Engineer: The target is the DUF4351 domain-containing protein from Clostridium: MTDLGKSLIQEGIEKGKAEGIEEGKAELLIKQLMKKFKKVPNEYKEKIKTLPKETIELIAIDIFELNSVEELERYF

The starting nanobody, numbered sequentially along its chain, is: EVQLVESGGGLVQAGGSLGLSCSASGLSVSTYHNGWYRQAPGKQREFVARIYSDGSIYYADTVKGRFTISRDNAKNTVYLQMNSLKPEDTAVYYCSSYAPKLPVYWGQGTLVTVSS

Here is the predicted structure of the unmutated complex.
Amino acid sequence: MTDLGKSLIQEGIEKGKAEGIEEGKAELLIKQLMKKFKKVPNEYKEKIKTLPKETIELIAIDIFELNSVEELERYF
Amino acid sequence: EVQLVESGGGLVQAGGSLGLSCSASGLSVSTYHNGWYRQAPGKQREFVARIYSDGSIYYADTVKGRFTISRDNAKNTVYLQMNSLKPEDTAVYYCSSYAPKLPVYWGQGTLVTVSS
Repeated sequence: MTDLGKSLIQEGIEKGKAEGIEEGKAELLIKQLMKKFKKVPNEYKEKIKTLPKETIELIAIDIFELNSVEELERYF
Repeated sequence: EVQLVESGGGLVQAGGSLGLSCSASGLSVSTYHNGWYRQAPGKQREFVARIYSDGSIYYADTVKGRFTISRDNAKNTVYLQMNSLKPEDTAVYYCSSYAPKLPVYWGQGTLVTVSS
């Protein structure tokens, strides 16, 4: 539920939320990968931060089927 | 323009079989990682099967031994053969194509209903 359509100030707040949500998706994925695999190379963390949103979402769907962190190479 | 079109969905009795097709245009399936995913009502989309560009194949544990993914590069088509179907296989099935540094492409989905 959003505050869309209330005012120009509300529109600016909603844009900021959307941008923060996208950055948060990468950070959430990295946390989930660290929880599953215990170690995620910093190189992979940096690559994930640069992935398109749709790719981050695809990895999140696939995460339960990944057997090793090295399988992330297929997304880079 | 990239387009993925699924076909082959329908109503089938438990224990039956159904073959799905995903025809691609605007990309070559041979150079992409191709996958099948499914979404049952009220659930999140989940992984079913994947064939990578190098030919490696992976299945979700819940379909292993019953489903077979394959690819025909000449027809630019990816297939999912589903055998020994169960009511819990009921879902909209989506194909996807992905390669690094490129967008993820999704089809529109095809409904599979497995009745008991």

Analyst: All structures and changes in binding here are computed predictions, with nothing measured in a lab.

Engineer: What does P100T do in the binder's CDR3?

Analyst: P100 rests against target Y75 and F76. With threonine there, the candidate ranks lower, so the starting design remains the parent sequence. No reliable pose emerges, but proline's ring may both fit those aromatic side chains and hold the loop in shape.

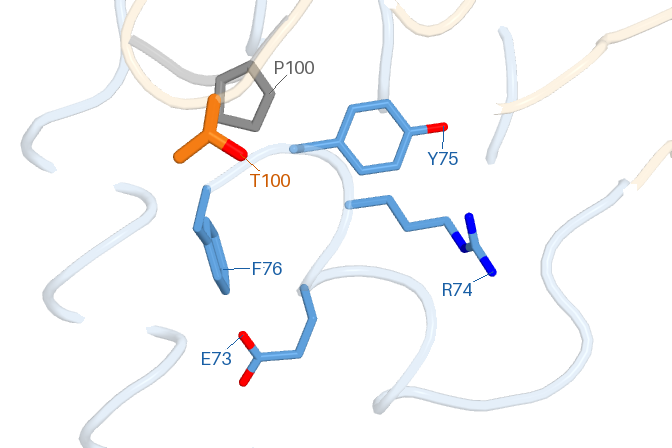
P100T near target R74, Y75 and F76, with the old side chain gray, the new one orange and target residues blue. The close-ups each come from a single predicted structure, whose polar contacts are dashed; a bond that most other predictions lack is treated as absent in the text.

Engineer: How about H33Q/P100L/K101L?

Analyst: H33 in CDR1 hydrogen-bonds to the backbone of target R74. P100 lies on target Y75 and F76, and K101 grazes the latter. The result is a predicted loss, with no dependable pose. Removing proline may again matter, though any of the three substitutions could contribute.

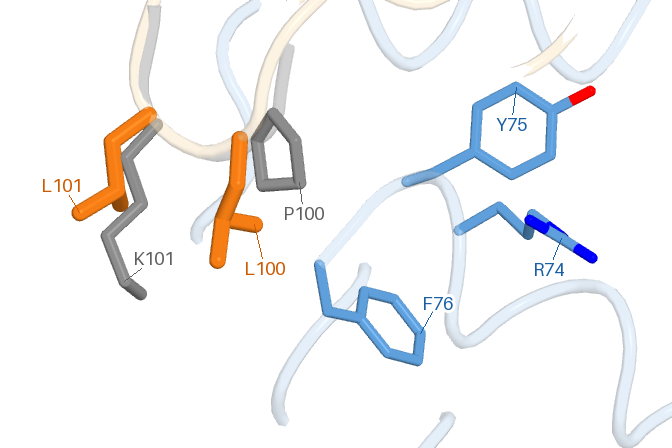
P100L and K101L overlaid on the parent pose, beside target R74, Y75 and F76.

Engineer: And R50H, in CDR2?

Analyst: R50 forms a salt bridge with D62 on a target helix. Histidine is inferior by the score. Its placement is uncertain, but a shorter, mostly uncharged side chain probably cannot replace that charge pairing.

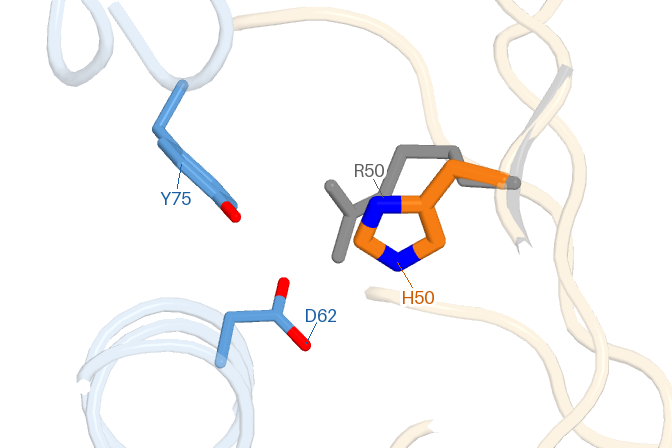
R50H overlaid on the parent pose, with target D62 and Y75.

Engineer: What happens with Y52H/K101G/L102S?

Analyst: Y52 in CDR2 leans on target R74, while K101 and L102 only brush target F76 and T55, respectively. The candidate ranks about level, and the parent sequence stays. H52 still lies against target R74, and neither G101 nor S102 holds a steady contact. Binder R50 gains a salt bridge to target E65 but approaches the like charge of target R74. Binder D54 loses its bridge to that arginine, and binder D61 no longer sits by the like charge of target E65. These shifts may cancel out.

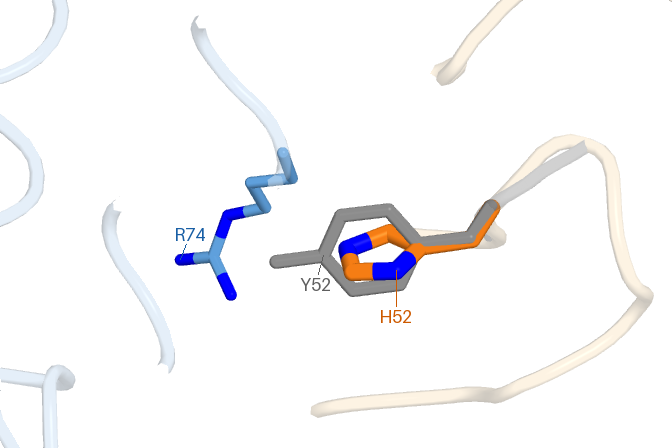
Y52H beside target R74.

Engineer: What about Y52K alone?

Analyst: This removes the ring lying against target R74, and it ranks lower. The pose is unresolved. A ring can stack on arginine's flat guanidinium group, whereas lysine would plausibly repel it.

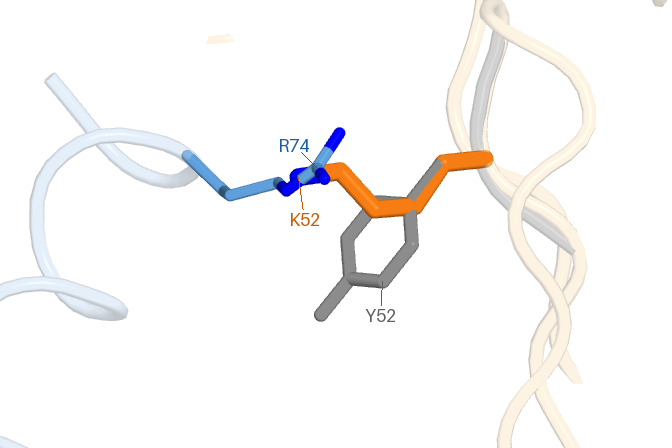
Y52K overlaid on the parent pose, next to target R74.

Engineer: How does R50Y fare?

Analyst: The arginine that pairs with target D62 is replaced again, for a predicted loss. There is no trustworthy pose to inspect. Tyrosine is longer than histidine and can donate a hydrogen bond, so the missing property is likely positive charge.

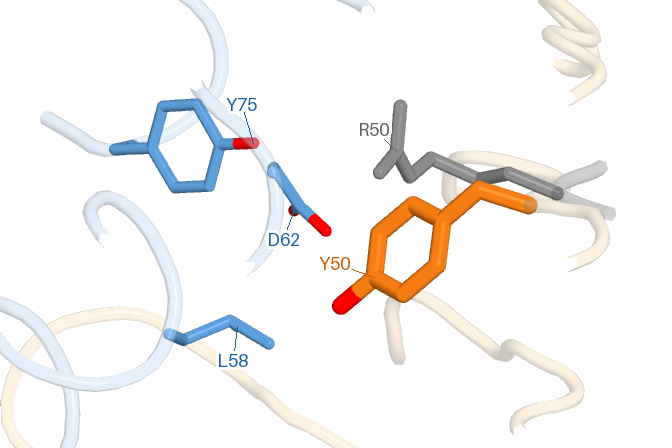
R50Y with target L58, D62 and Y75.

Engineer: What does H33W give?

Analyst: H33 has its hydrogen bond to the backbone of target R74. Tryptophan ranks higher, and H33W enters the parent sequence. W33 lies against both target R74 and Y75, suggesting that a broad aromatic face is worth more here than the hydrogen bond. Elsewhere, binder D54 loses its salt bridge to target R74, and binder D61 is no longer close to the like-charged target E65.

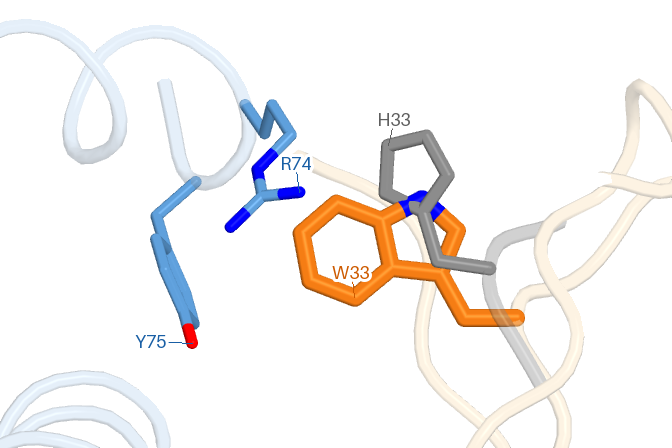
H33W beside target R74 and Y75.

Engineer: On that background, what about Y58K/L102S?

Analyst: Y58 in CDR2 hardly reaches target R74, and L102 has no stable contact. The pair brings a predicted gain, and both are carried forward. K58 lies along target E65, hydrogen-bonds to its backbone and forms a salt bridge with target E71. S102 just skims target T55. Binder D54 regains its bridge to target R74, while framework Y37 loses its packing against target D62. Lysine's fit to this acidic patch is the likelier explanation, although the pair does not isolate it.

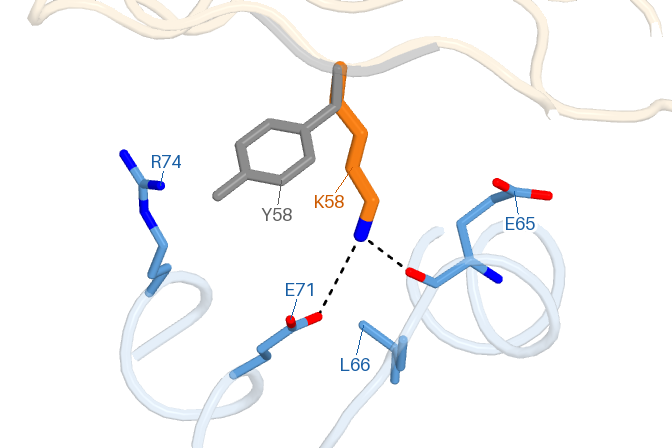
Y58K among target E65, L66, E71 and R74.

Engineer: What comes of Y98I/K101R in CDR3?

Analyst: Y98 contacts target T55, L58 and Y75 and hydrogen-bonds to the backbone of that tyrosine, while K101 grazes target F76. This candidate ranks far lower and is dropped. I98 keeps only target L58. R101 hydrogen-bonds to the backbones of target T50 and F76 and to the threonine's side chain. Meanwhile, binder P100 comes off target Y75 and F76, and binder V104 off target L58. The new hydrogen bonds apparently cannot make up for so much lost packing.

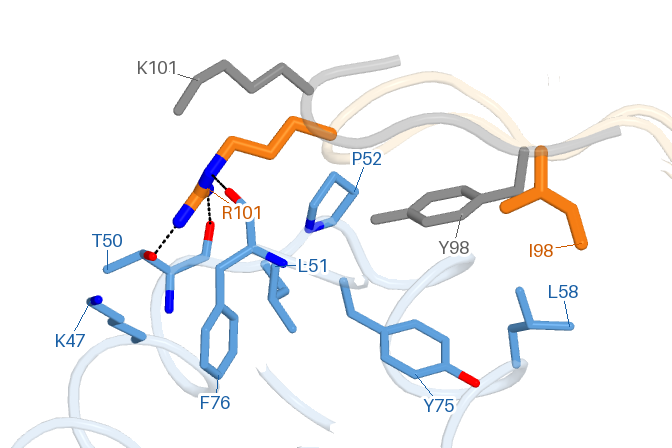
Y98I/K101R with target T50, L58, Y75 and F76.

Engineer: And Y52F/Y98I/P103G?

Analyst: Y52 sits on target R74, Y98 has the contacts just described, and P103 lightly touches target E54. The combination is superior by the score and becomes the parent sequence. F52 stays on target R74, I98 meets target L58, and G103 brushes target P52 and T55. New hydrogen bonds join binder R50 to target Y75, binder S56 to target R74, and the binder's P100 backbone to target T55. P100 gives up target F76, and framework W106 gives up target I61.

Since Y98I appears in both a large loss and a gain, its companions evidently matter. Glycine may let CDR3 settle around the smaller isoleucine, but no single substitution can take the credit.

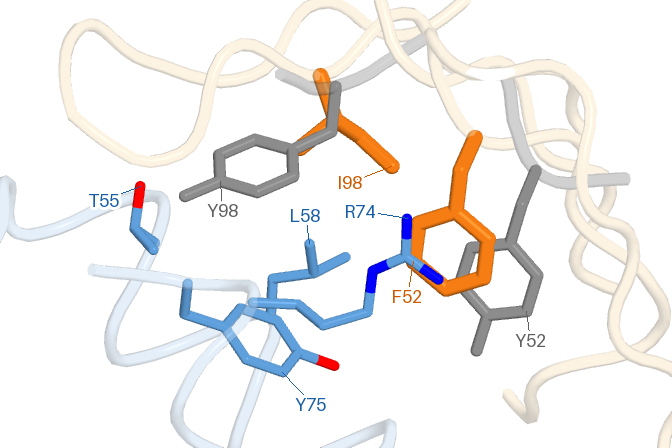
Y98I and Y52F with target T55, L58, R74 and Y75.

Engineer: How does K58E/K101Y compare?

Analyst: K58 engages target E65 and E71, and K101 now rests on target F76. The candidate is inferior by the score, so neither substitution is kept. Y101 contacts target L51 and F76, while E58 pairs with target R74. Binder D54 and S56 lose their bonds to that arginine, and binder R50 loses its hydrogen bond to target Y75. Reversing the charge probably abandons the acidic patch and competes for an arginine that already has partners.

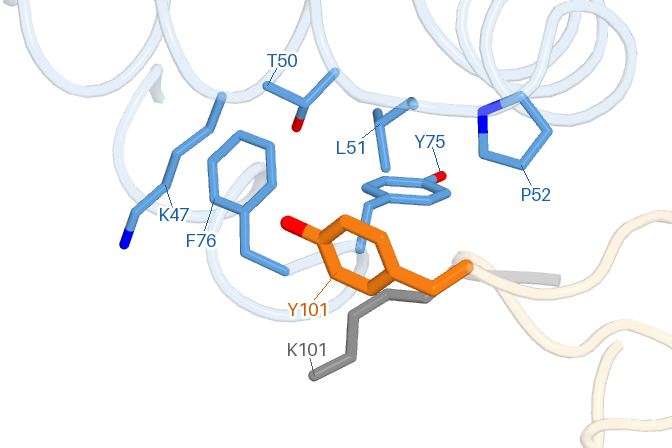
K101Y near target L51, P52, Y75 and F76.

Engineer: What is the prediction for R50W/K101H?

Analyst: R50 bonds to target D62 and Y75, and K101 lies against target F76. It is a large predicted loss, without a credible pose. Tryptophan cannot supply the salt bridge, which fits the earlier results at position 50, though K101H may add to the cost.

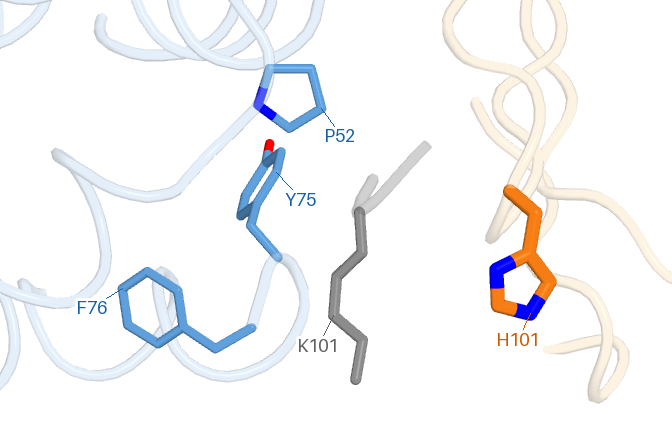
K101H overlaid on the parent pose, with target P52, Y75 and F76.

Engineer: What about Y59F/S102F/G103S?

Analyst: All three make only glancing contacts: Y59 with target E65, S102 with target P52, and G103 with target P52 and T55. The candidate ranks far lower and cannot be placed reliably. Those faint contacts do not explain the drop. Added bulk or reduced backbone freedom in CDR3 is one possibility.

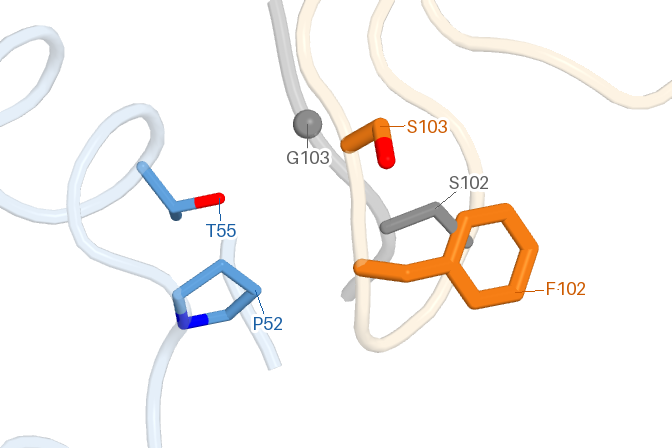
S102F and G103S near target P52 and T55.

Engineer: Where does I98R/V104A land?

Analyst: I98 and V104 both press on target L58, and V104 also meets target E54. The pair is far inferior by the score, and its pose is uncertain. Putting a charge beside that leucine while shrinking the valine would be expected to disrupt the hydrophobic cluster.

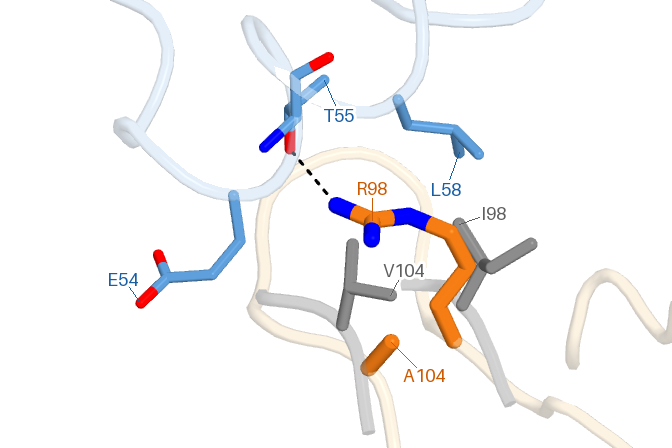
I98R/V104A with target E54, T55 and L58.

Engineer: And R50Y/S56R?

Analyst: R50 links to target D62 and Y75, and S56 hydrogen-bonds to target R74. A steep predicted loss follows, with no clear binding geometry. R50Y is already unfavorable alone in the starting design, and R56 may additionally put a positive charge against target R74.

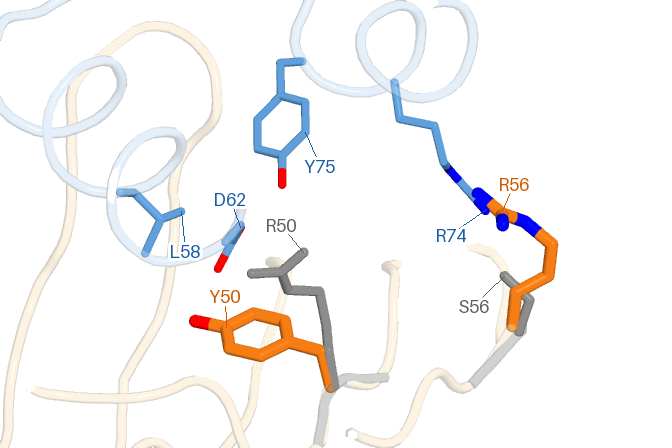
R50Y/S56R overlaid on the parent pose, with target L58, D62, R74 and Y75.

Engineer: What does F52D/D54F/G103S do?

Analyst: F52 lies against target R74, D54 forms a salt bridge with it, and G103 skims target P52 and T55. This ranks much lower, leaving no pose to rely on. The ring and the acid may each need their own position around the arginine. However, G103S is also present in an earlier large loss, so it could be responsible too.

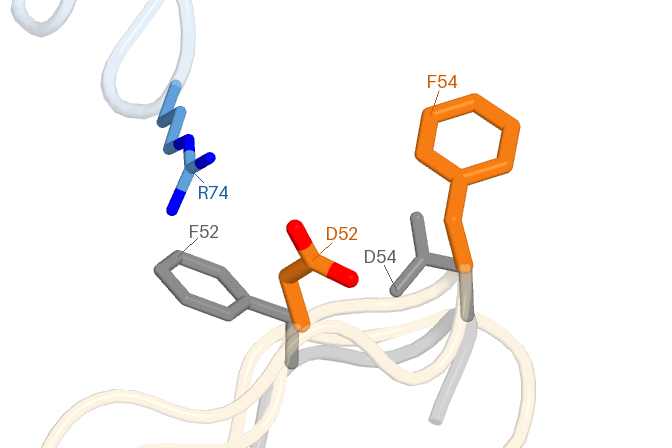
F52D and D54F around target R74.

Engineer: How about S56T/Y59F/P100E?

Analyst: S56 bonds to target R74, and Y59 scarcely reaches target E65. P100 sits on target Y75, with its backbone hydrogen-bonded to target T55. By the score, the candidate is greatly inferior, and its contacts cannot be assigned. That agrees with the other replacements of P100, though the two accompanying substitutions cannot be cleared.

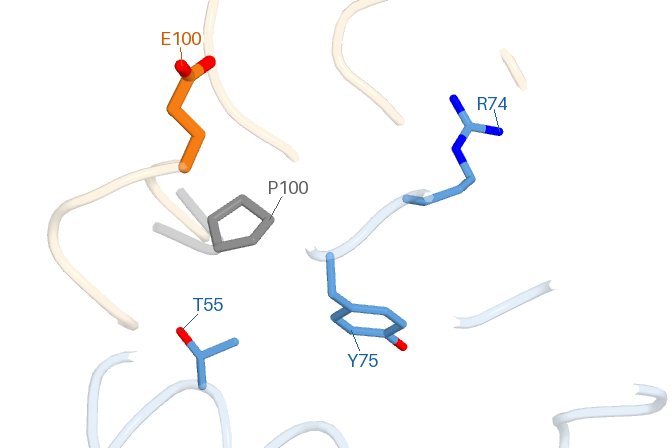
P100E overlaid on the parent pose, beside target T55, R74 and Y75.

Engineer: What happens with W33Q/A99Q/V104N?

Analyst: W33 covers target R74 and Y75, A99 grazes target T55, and V104 contacts target E54 and L58. The predicted loss is large, so the parent sequence stands. No convincing pose results, but polar amides would probably be poor substitutes for the aromatic and aliphatic packing at two parts of the interface.

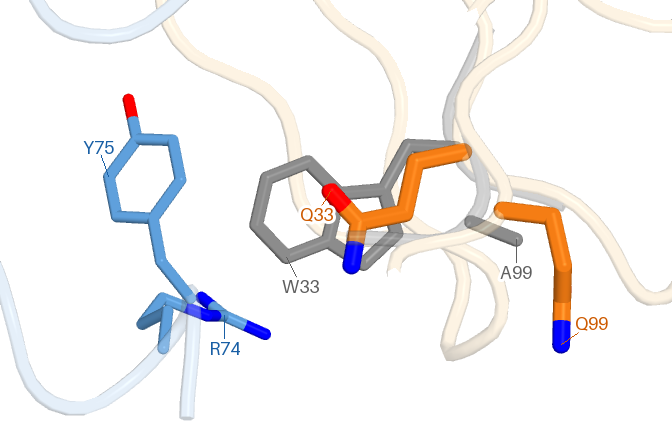
W33Q and A99Q overlaid on the parent pose, with target R74 and Y75.

Engineer: Which design is best overall?

Analyst: The one carrying H33W/Y52F/Y58K/Y98I/L102S/P103G. It ranks far higher than the start, and its interface is predicted with confidence.

Its sequence is: EVQLVESGGGLVQAGGSLGLSCSASGLSVSTYWNGWYRQAPGKQREFVARIFSDGSIKYADTVKGRFTISRDNAKNTVYLQMNSLKPEDTAVYYCSSIAPKSGVYWGQGTLVTVSS

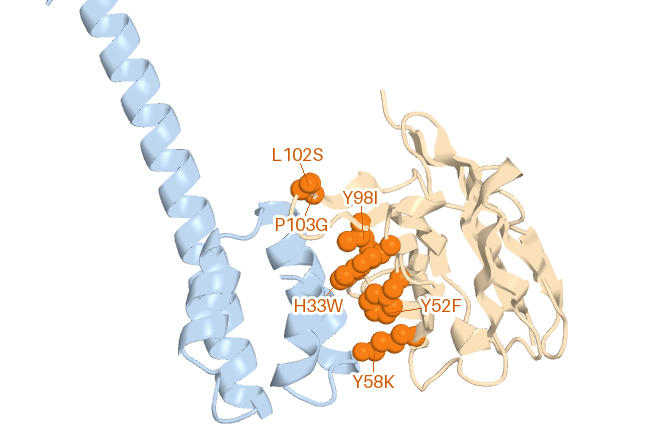
The whole final complex, with the target pale blue, the binder pale orange and the side chains that differ from the start as orange spheres.

Engineer: So what does this target want from a binder?

Analyst: The predictions favor positive charges facing its acidic residues: arginine at binder position 50 for target D62, and lysine at 58 for target E65 and E71. Around target R74 and Y75, they favor tryptophan at binder position 33 and an uncharged ring at 52, with binder D54 and S56 as the arginine's polar partners.

Target L58 is best met by hydrophobic side chains, here binder Y37, I98, V104 and W106. The framework also contributes through Y37 at target I61 and D62, and through F47 at target E65. In CDR3, the predictions favor proline at 100 against target Y75 and, less certainly, small residues at 102 and 103.

They argue against replacing binder R50 or P100, putting a charge at 52 or an acid at 58, and making the side chains around target L58 charged or polar. The evidence is most direct at binder positions 33, 50, 52 and 100, where single substitutions support it. The other preferences are inferred from combined substitutions and modelled contacts.